A phenylalanine on one of the target's helices, met by framework and CDR3 side chains alike, is the landmark of this site. The target is a lysozyme inhibitor LprI-like N-terminal domain-containing protein from Sphingobium, possibly just one domain of it, and the binder is a nanobody.

Target sequence: MPVSAYAASCDAPRNGFDNVYCFAKVYMDLDRQLNENYVALMKLLNPAQKQVLRDGQRGWIAARDKQCYRSEGNSNAVNIDCALSTTRGRIQFLSDRLAECRGTGCNLSKLGRVGDS

Starting nanobody: QVQLVESGGGLVQAGGSLRLSCAASGITGRDVATGWYRQAPGKERELVAGIITILGGTYYADSVKGRFTISRDNAKNTVYLQMNSLKPEDTAVYYCAALISSSGLEPYWGQGTQVTVSS

Predicted starting complex, target first:
């Protein structure tokens, strides 16, 4: 069984197994960062602003699903690279909003955005 | 402690169908992805189909798209691979594999089930 090759290599993941394993490692770290940024930003907002951000985040999830998933027969196929790229963009979006809130003040006009930037 | 038990392999004529099952037990972490791999003699193992649980989506290799369908019955902790329109090129040992996140991201493998497609 090819356990050692699977566990050992993400340098050039050309096999389907290596691709999924290495994707999962990266995505779980990105998902953690996304949540950390979201929680940190939420702590700086009043209740009305929290609702705006919450709605924006739900809208972002819906937009990502529309962009990165396709209904194909009886399955919901996912474009893995799309999921990684959009998640990285959202991490940066939340990081930018967090920096604004800590600095010159929250940019309320951007807080509810669902796009990458 | 995680155990994956495959069933449903066998000999089938080209154009026929088989359904593989992978029953899982002993899972003590988060299910990240579960899927089917195959390996024919002298060839590299390849991912055939997977449920990418952390994304809520599925993956199919181009060579099986439209012919194979992966599904899950959560009540039975069982993943299925429905294989239709089978070709001699589908002949291989089919392995169920699961990625589980607990203290780390760990792969688990079943023992494999032979699928032989005769022309």
């Amino acid at each position: 069984m090819p356990v050692s090759a699977y566990a050992a290599s993400c340098d050039a993941p050309r096999n389907g197994f290596d691709n999924v394993y290495c994707f999962a490692k990266v995505y779980m770290d990105l998902d953690r960062q996304l949540n950390e940024n979201y929680v940190a930003l939420m702590k700086l907002l009043n209740p009305a602003q929290k609702q705006v951000l919450r709605d924006g985040q739900r809208g972002w999830i819906a937009a990502r699903d529309k962009q990165c998933y396709r209904s194909e027969g009886n399955s919901n196929a996912v474009n893995i690279d799309c999921a990684l790229s959009t998640t990285r963009g959202r991490i940066q979006f939340l990081s930018d909003r967090l920096a604004e809130c800590r600095g010159t003040g929250c940019n309320l006009s951007k807080l509810g955005r669902v796009g990458d930037s | 402690q995680v155990q994956l038990v495959e069933s449903g392999g066998g000999l089938v004529q080209a154009g026929g169908s088989l359904r593989l099952s992978c029953a899982a037990s002993g899972i003590t972490g988060r299910d990240v992805a579960t899927g089917w791999y195959r390996q024919a003699p002298g060839k590299e193992r390849e991912l055939v189909a997977g449920i990418i649980t952390i994304l809520g989506g599925t993956y199919y290799a181009d060579s099986v798209k439209g012919r194979f369908t992966i599904s899950r019955d959560n009540a039975k902790n069982t993943v299925y691979l429905q294989m239709n329109s089978l070709k001699p090129e589908d002949t291989a040992v089919y392995y169920c594999a699961a990625l589980i996140s607990s203290s780390g991201l760990e792969p688990y493998w079943g023992q494999g089930t032979q699928v032989t497609v005769s022309s």

Numbering runs sequentially along each chain, not by an antibody scheme. All structures and outcomes here are computed, and none is measured.

That phenylalanine is target F17, which the binder initially meets with Y37, P107 and W109. CDR3 continues along the helix over target V20, Y21, A24 and K25, while CDR2 lies against target F23, Y27 and the strand residues around V78. Each mutant is compared with the baseline, meaning the best design so far.

The first mutant combines G57W in CDR2 with S101E in CDR3. The glycine only grazes target Y69, N76 and V78, and the serine brushes target M28. For this variant, the predicted strength of binding grows, and it becomes the baseline. W57 lies against target C68, Y69, V78, A83 and D65, hydrogen bonding to the aspartate, while E101 contacts target M28 and forms a salt bridge with target R32. The pose shifts, costing some CDR2 backbone hydrogen bonds but pairing binder R30 with target D31. Both the buried ring and the charge pairs could contribute.

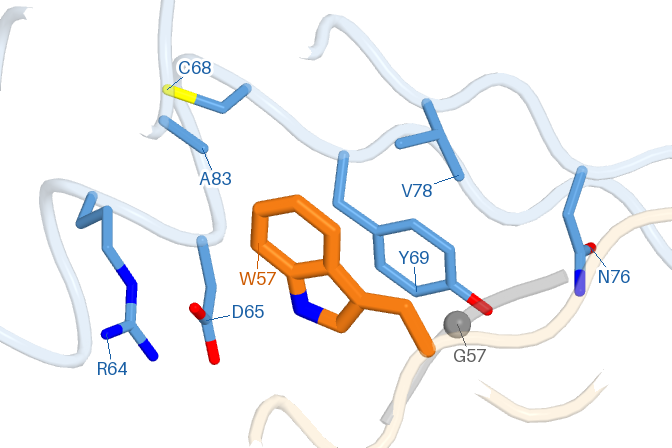
G57W beside target D65, C68, Y69, V78 and A83, with the old side chain gray, the new one orange and target residues blue. Only one of the repeated predictions is pictured each time, with dashes for its possible hydrogen bonds; only those that persist from model to model count as bonds in the text.

I52W changes a CDR2 isoleucine that rests on target F23. The binder with I52W is predicted to underperform the baseline. The tryptophan keeps that contact and also reaches target V20 and V78, so touching more is not enough. Perhaps the ring is too bulky to sit comfortably.

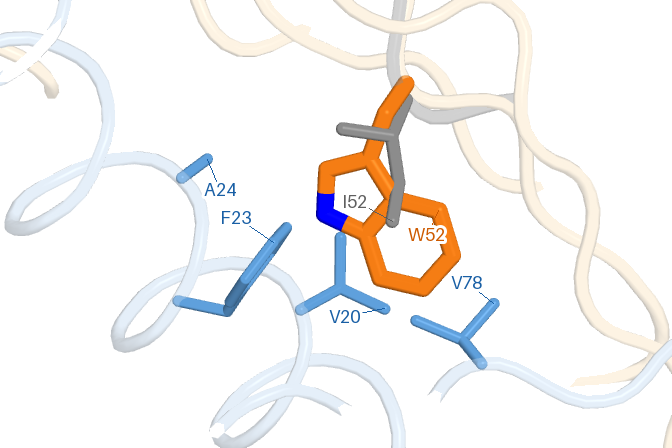
I52W with target V20, F23, A24 and V78.

Next come L55F, T58S and A98V. L55 sits on target F23 and Y27, T58 hydrogen bonds to target Y69 and N76, and the backbone of A98 bonds to target Y21. Honestly, this mutant looks like a step backward in the model. F55 adds target R64, but S58 keeps only the backbone bond to Y69, V98 has no stable contact, and W57 loses its bond to target D65. Those missing hydrogen bonds may explain it, though no single change can be blamed.

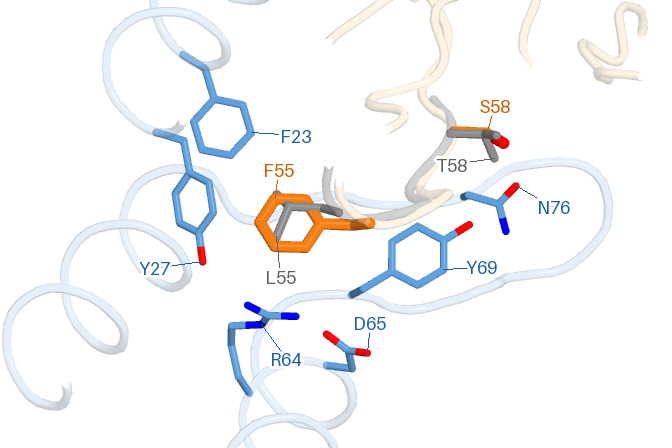
T58S and L55F with target F23, Y27, R64, Y69 and N76.

L99P replaces a CDR3 leucine lying against target Y21 and K25. The binder bearing L99P is computed to fall far short of the baseline, and the model cannot place it reliably. Proline shortens the hydrophobic side chain and constrains the backbone, so it probably disturbs both the packing and the loop's shape.

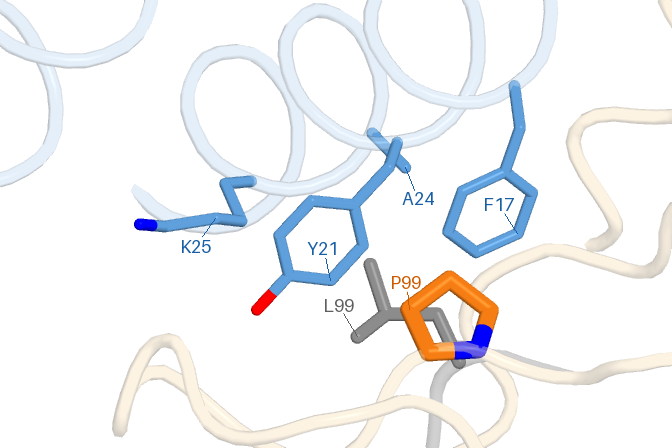
L99P with target F17, Y21, A24 and K25.

T34W and L55D pair a CDR1 position that has no consistent target contact with the leucine on target F23 and Y27. With these changes, the binder is predicted to bind much less tightly. No dependable pose emerges. A carboxylate is a poor partner for an aromatic patch, but the large tryptophan could also disrupt the nanobody itself.

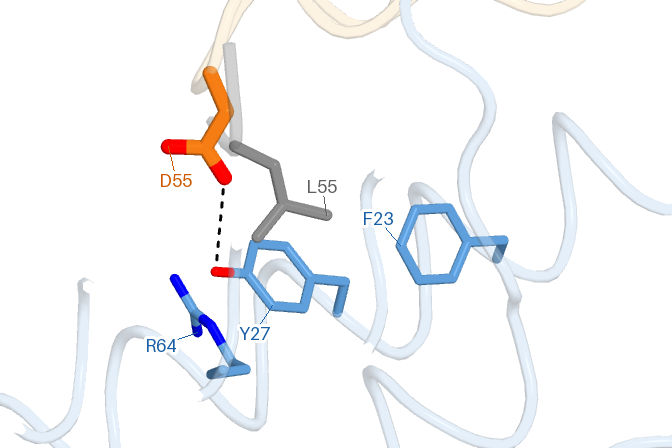
L55D with target F23, Y27 and R64.

L55Y changes that same leucine, this time alongside L105V, at a CDR3 residue touching target K25. This variant is a drop, with weaker predicted binding. Its placement is uncertain, so I can only suggest that tyrosine crowds the aromatic patch or that valine is too short to reach the helix.

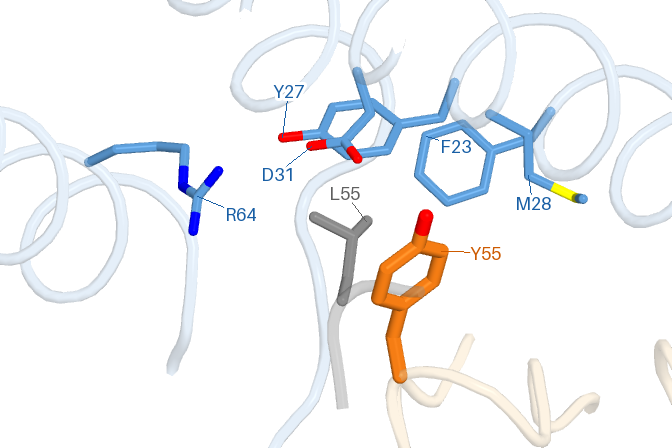
L55Y with target F23, Y27, M28, D31 and R64.

E106L and P107L alter neighbors in CDR3, where the glutamate makes no lasting contact and the proline leans on target Y21. For this variant, the predicted strength of binding shrinks sharply. There is no trustworthy pose to inspect. Losing a solvent-friendly charge or reshaping the loop might be responsible.

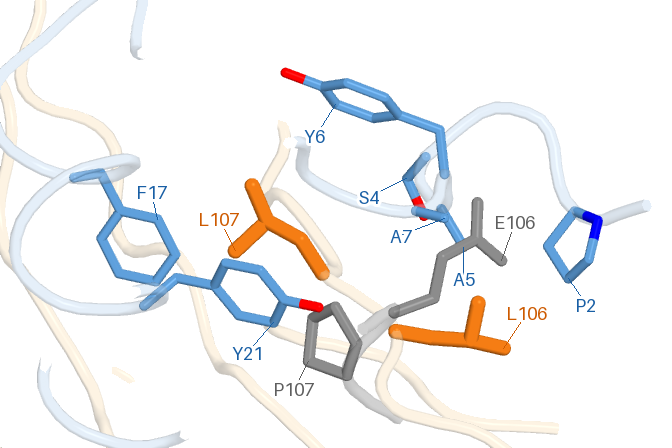
P107L and E106L near target Y6, F17 and Y21.

S103R changes a CDR3 serine that just skims target K25. The binder with S103R is predicted to outbind the baseline, and the change is carried forward. The arginine itself makes no stable contact. Instead, binder L99 gains target F17 and V20 and L105 gains target Y21, while I54 leaves target D31 and P107 leaves Y21. The benefit looks indirect, possibly a better seating of CDR3.

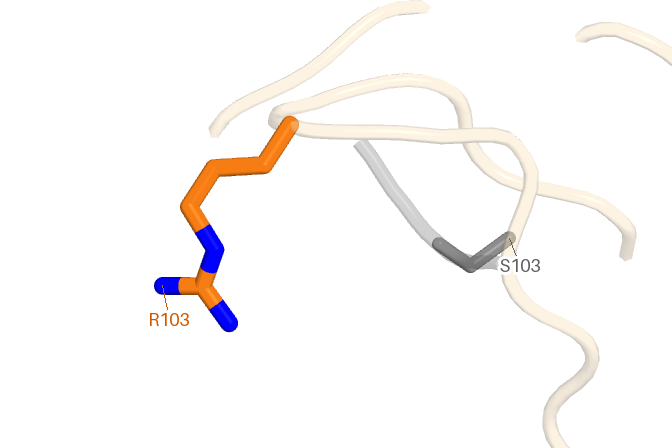
S103R with the two designs superimposed and no target residue close enough to draw.

Now take I54L, T58S and P107V together. I54 rests on target Y27 and M28, T58 hydrogen bonds to target Y69 and N76, and P107 touches target F17. Honestly, this mutant looks like an improvement in the prediction, and all three changes join the baseline. L54 extends to target D31, V107 spans target F17 and Y21, and S58 retains hydrogen bonds to both Y69 and N76. Binder R30 also bonds to the backbone of target M28. Closer hydrophobic packing is a plausible reason, but the credit can't be divided, and T58S also appeared in an earlier mutant that fared worse.

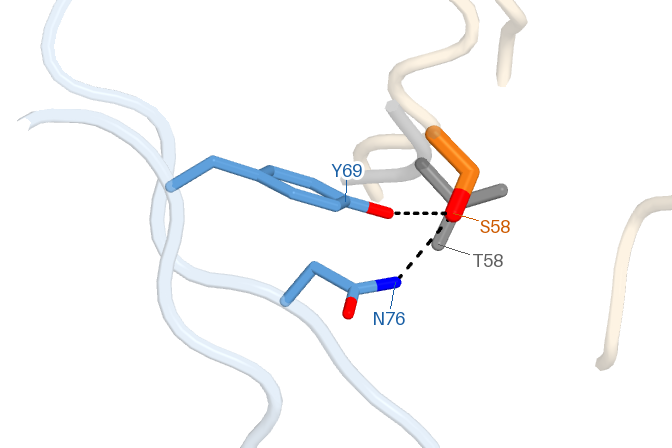
T58S with target Y69 and N76.

The next mutant carries L55T, Y59N and G104A. L55 now touches target F23, Y27 and R64, Y59 in CDR2 covers target V20, and G104 in CDR3 grazes target M28. The binder bearing these changes is predicted to underperform the baseline badly, with no well-defined pose. Two hydrophobic contacts pass to smaller, polar side chains, which probably hurts, and the loop may also need its glycine.

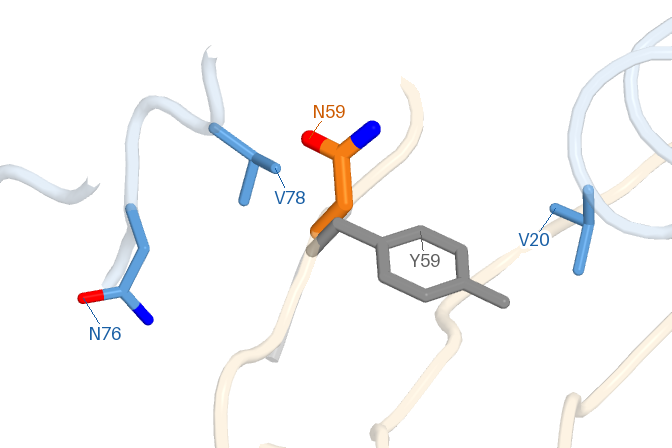
Y59N with target V20, N76 and V78, the mutant overlaid on the baseline's pose.

Y59K and L99H change the tyrosine on target V20 and the leucine nestled among target F17, V20 and Y21. With this pair, the binder appears in the model to bind far less tightly. It finds no convincing position, likely because both changes bring polar groups to the same greasy surface.

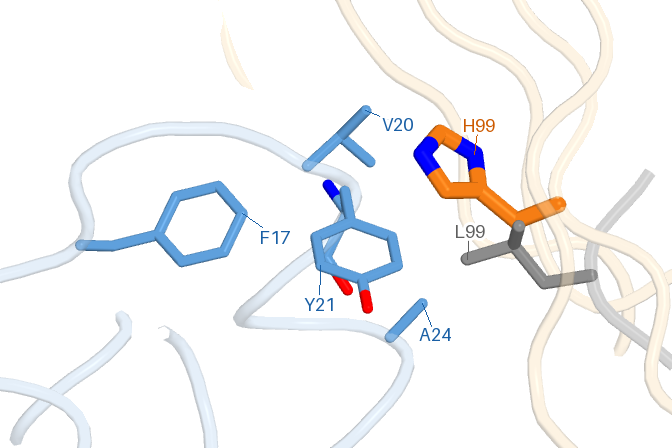
L99H with target F17, V20, Y21 and A24.

Y59F removes only the hydroxyl from the ring over target V20. The Y59F variant is a drop, as it is predicted to bind worse. Phenylalanine keeps V20 and adds target V78, and the tyrosine had no evident hydrogen bond to the target, so the contacts don't explain the loss.

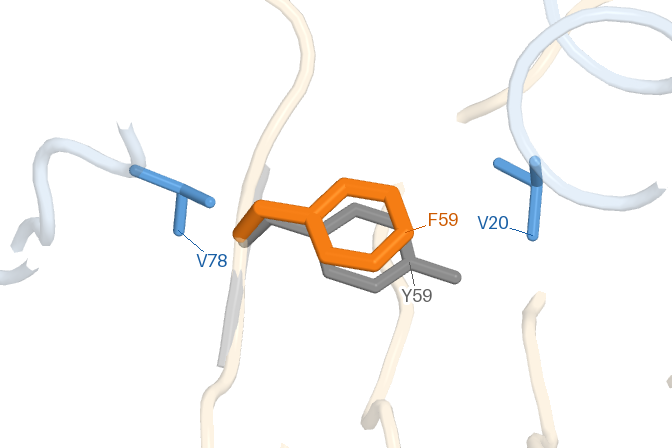
Y59F with target V20 and V78.

T53D, W57A and S58T all fall in CDR2. T53 has no regular contact, W57 lies among target R64, D65, C68, Y69, V78 and A83, and S58 bonds to target Y69 and N76. For this variant, the computed strength of binding shrinks drastically, and no reliable pose remains. Threonine served at binder position 58 in earlier baselines, so I suspect the missing tryptophan, though the new aspartate can't be ruled out.

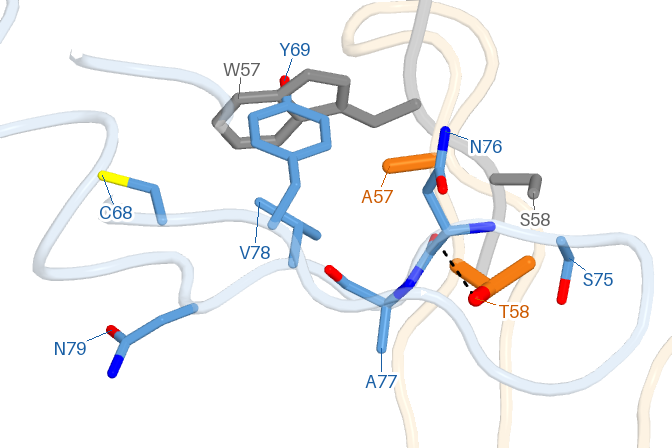
W57A and S58T with target C68, Y69, N76 and V78.

E101V and L105D move a negative charge along CDR3. E101 touches target M28 and pairs with target R32, despite lying near target D29, while L105 covers target Y21, A24, K25 and M28. The binder with these changes is predicted to trail the baseline by a wide margin. V101 keeps only M28, and D105 forms a salt bridge with K25 but gives up A24 and M28. The new charge pair apparently can't make up for losing the old one along with the leucine's packing.

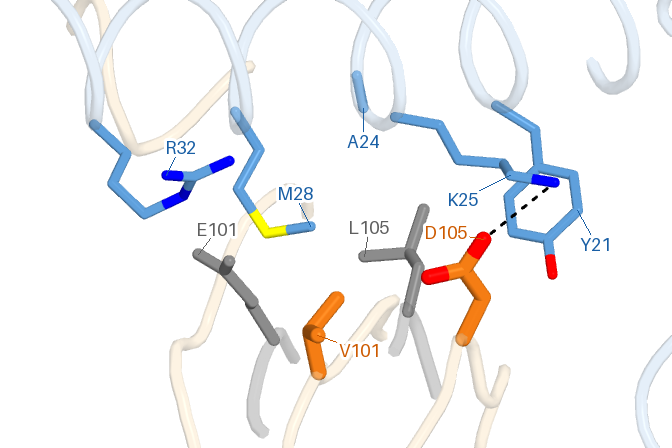
L105D and E101V with target Y21, A24, K25, M28 and R32.

Another mutant combines V32K, L55F and G56R. Binder V32, in CDR1, sits on target A24 and M28, L55 on target F23, Y27 and R64, and G56 lightly touches target Y69. Honestly, this one looks like a big step backward in the model, which settles on no clear pose. Lysine on a nonpolar patch, or extra bulk and positive charge near target R64, could each be the trouble.

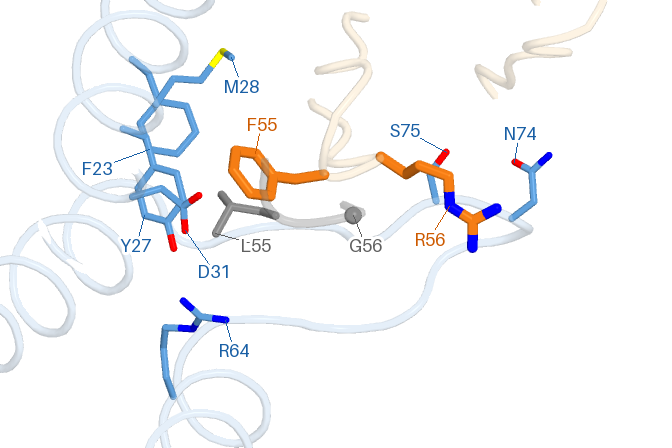
L55F and G56R with target F23, Y27, R64 and N74.

E101Y changes only the glutamate that touches target M28 and pairs with target R32. The binder bearing E101Y is expected to underperform the baseline. Tyrosine keeps M28 but loses the salt bridge, and binder R30 loses its bond to the M28 backbone. Together with the valine mutant, this suggests that the charge is what counts here.

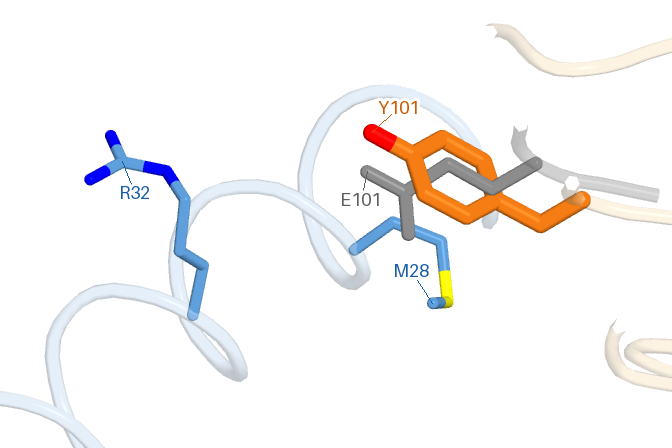
E101Y with target M28 and R32.

The best design overall carries I54L, G57W, T58S, S101E, S103R and P107V. It has a confidently modelled interface and is predicted to bind far better than the start.

Final sequence: QVQLVESGGGLVQAGGSLRLSCAASGITGRDVATGWYRQAPGKERELVAGIITLLGWSYYADSVKGRFTISRDNAKNTVYLQMNSLKPEDTAVYYCAALIESRGLEVYWGQGTQVTVSS

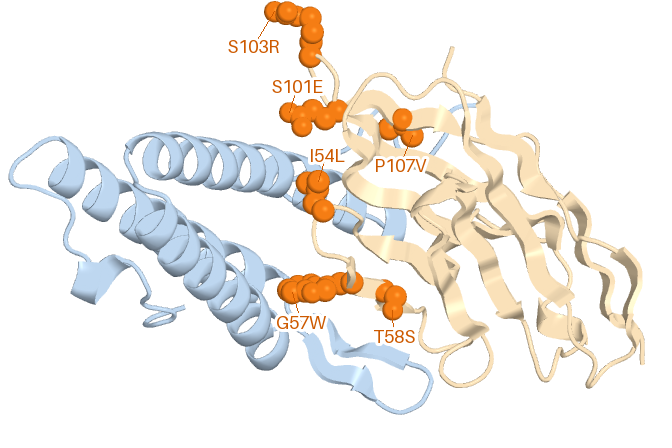
The whole final complex, with the target pale blue, the binder pale orange and side chains that differ from the start as orange spheres.

For this target, the predictions favor hydrophobic cover along the helix from F17 to M28, supplied by binder V32, L99, L105 and V107, with framework Y37 and W109 on target F17. They favor aliphatic side chains at binder 52, 54 and 55 against target F23 and Y27, and tyrosine at binder 59 over target V20. Binder W57 suits the surface around target C68, Y69 and V78, with a small hydroxyl side chain at binder 58 bonding to target Y69 and N76. The favored charge pairs are binder E101 with target R32 and binder R30 with target D31, while arginine at binder 103 seems to help indirectly.

The predictions argue against tryptophan at binder 52, proline at 99, phenylalanine at 59 and losing the acid at 101. They also disfavor shrinking W57, replacing L55 or putting polar groups on the hydrophobic patches, though those lessons come from combined changes and are less certain.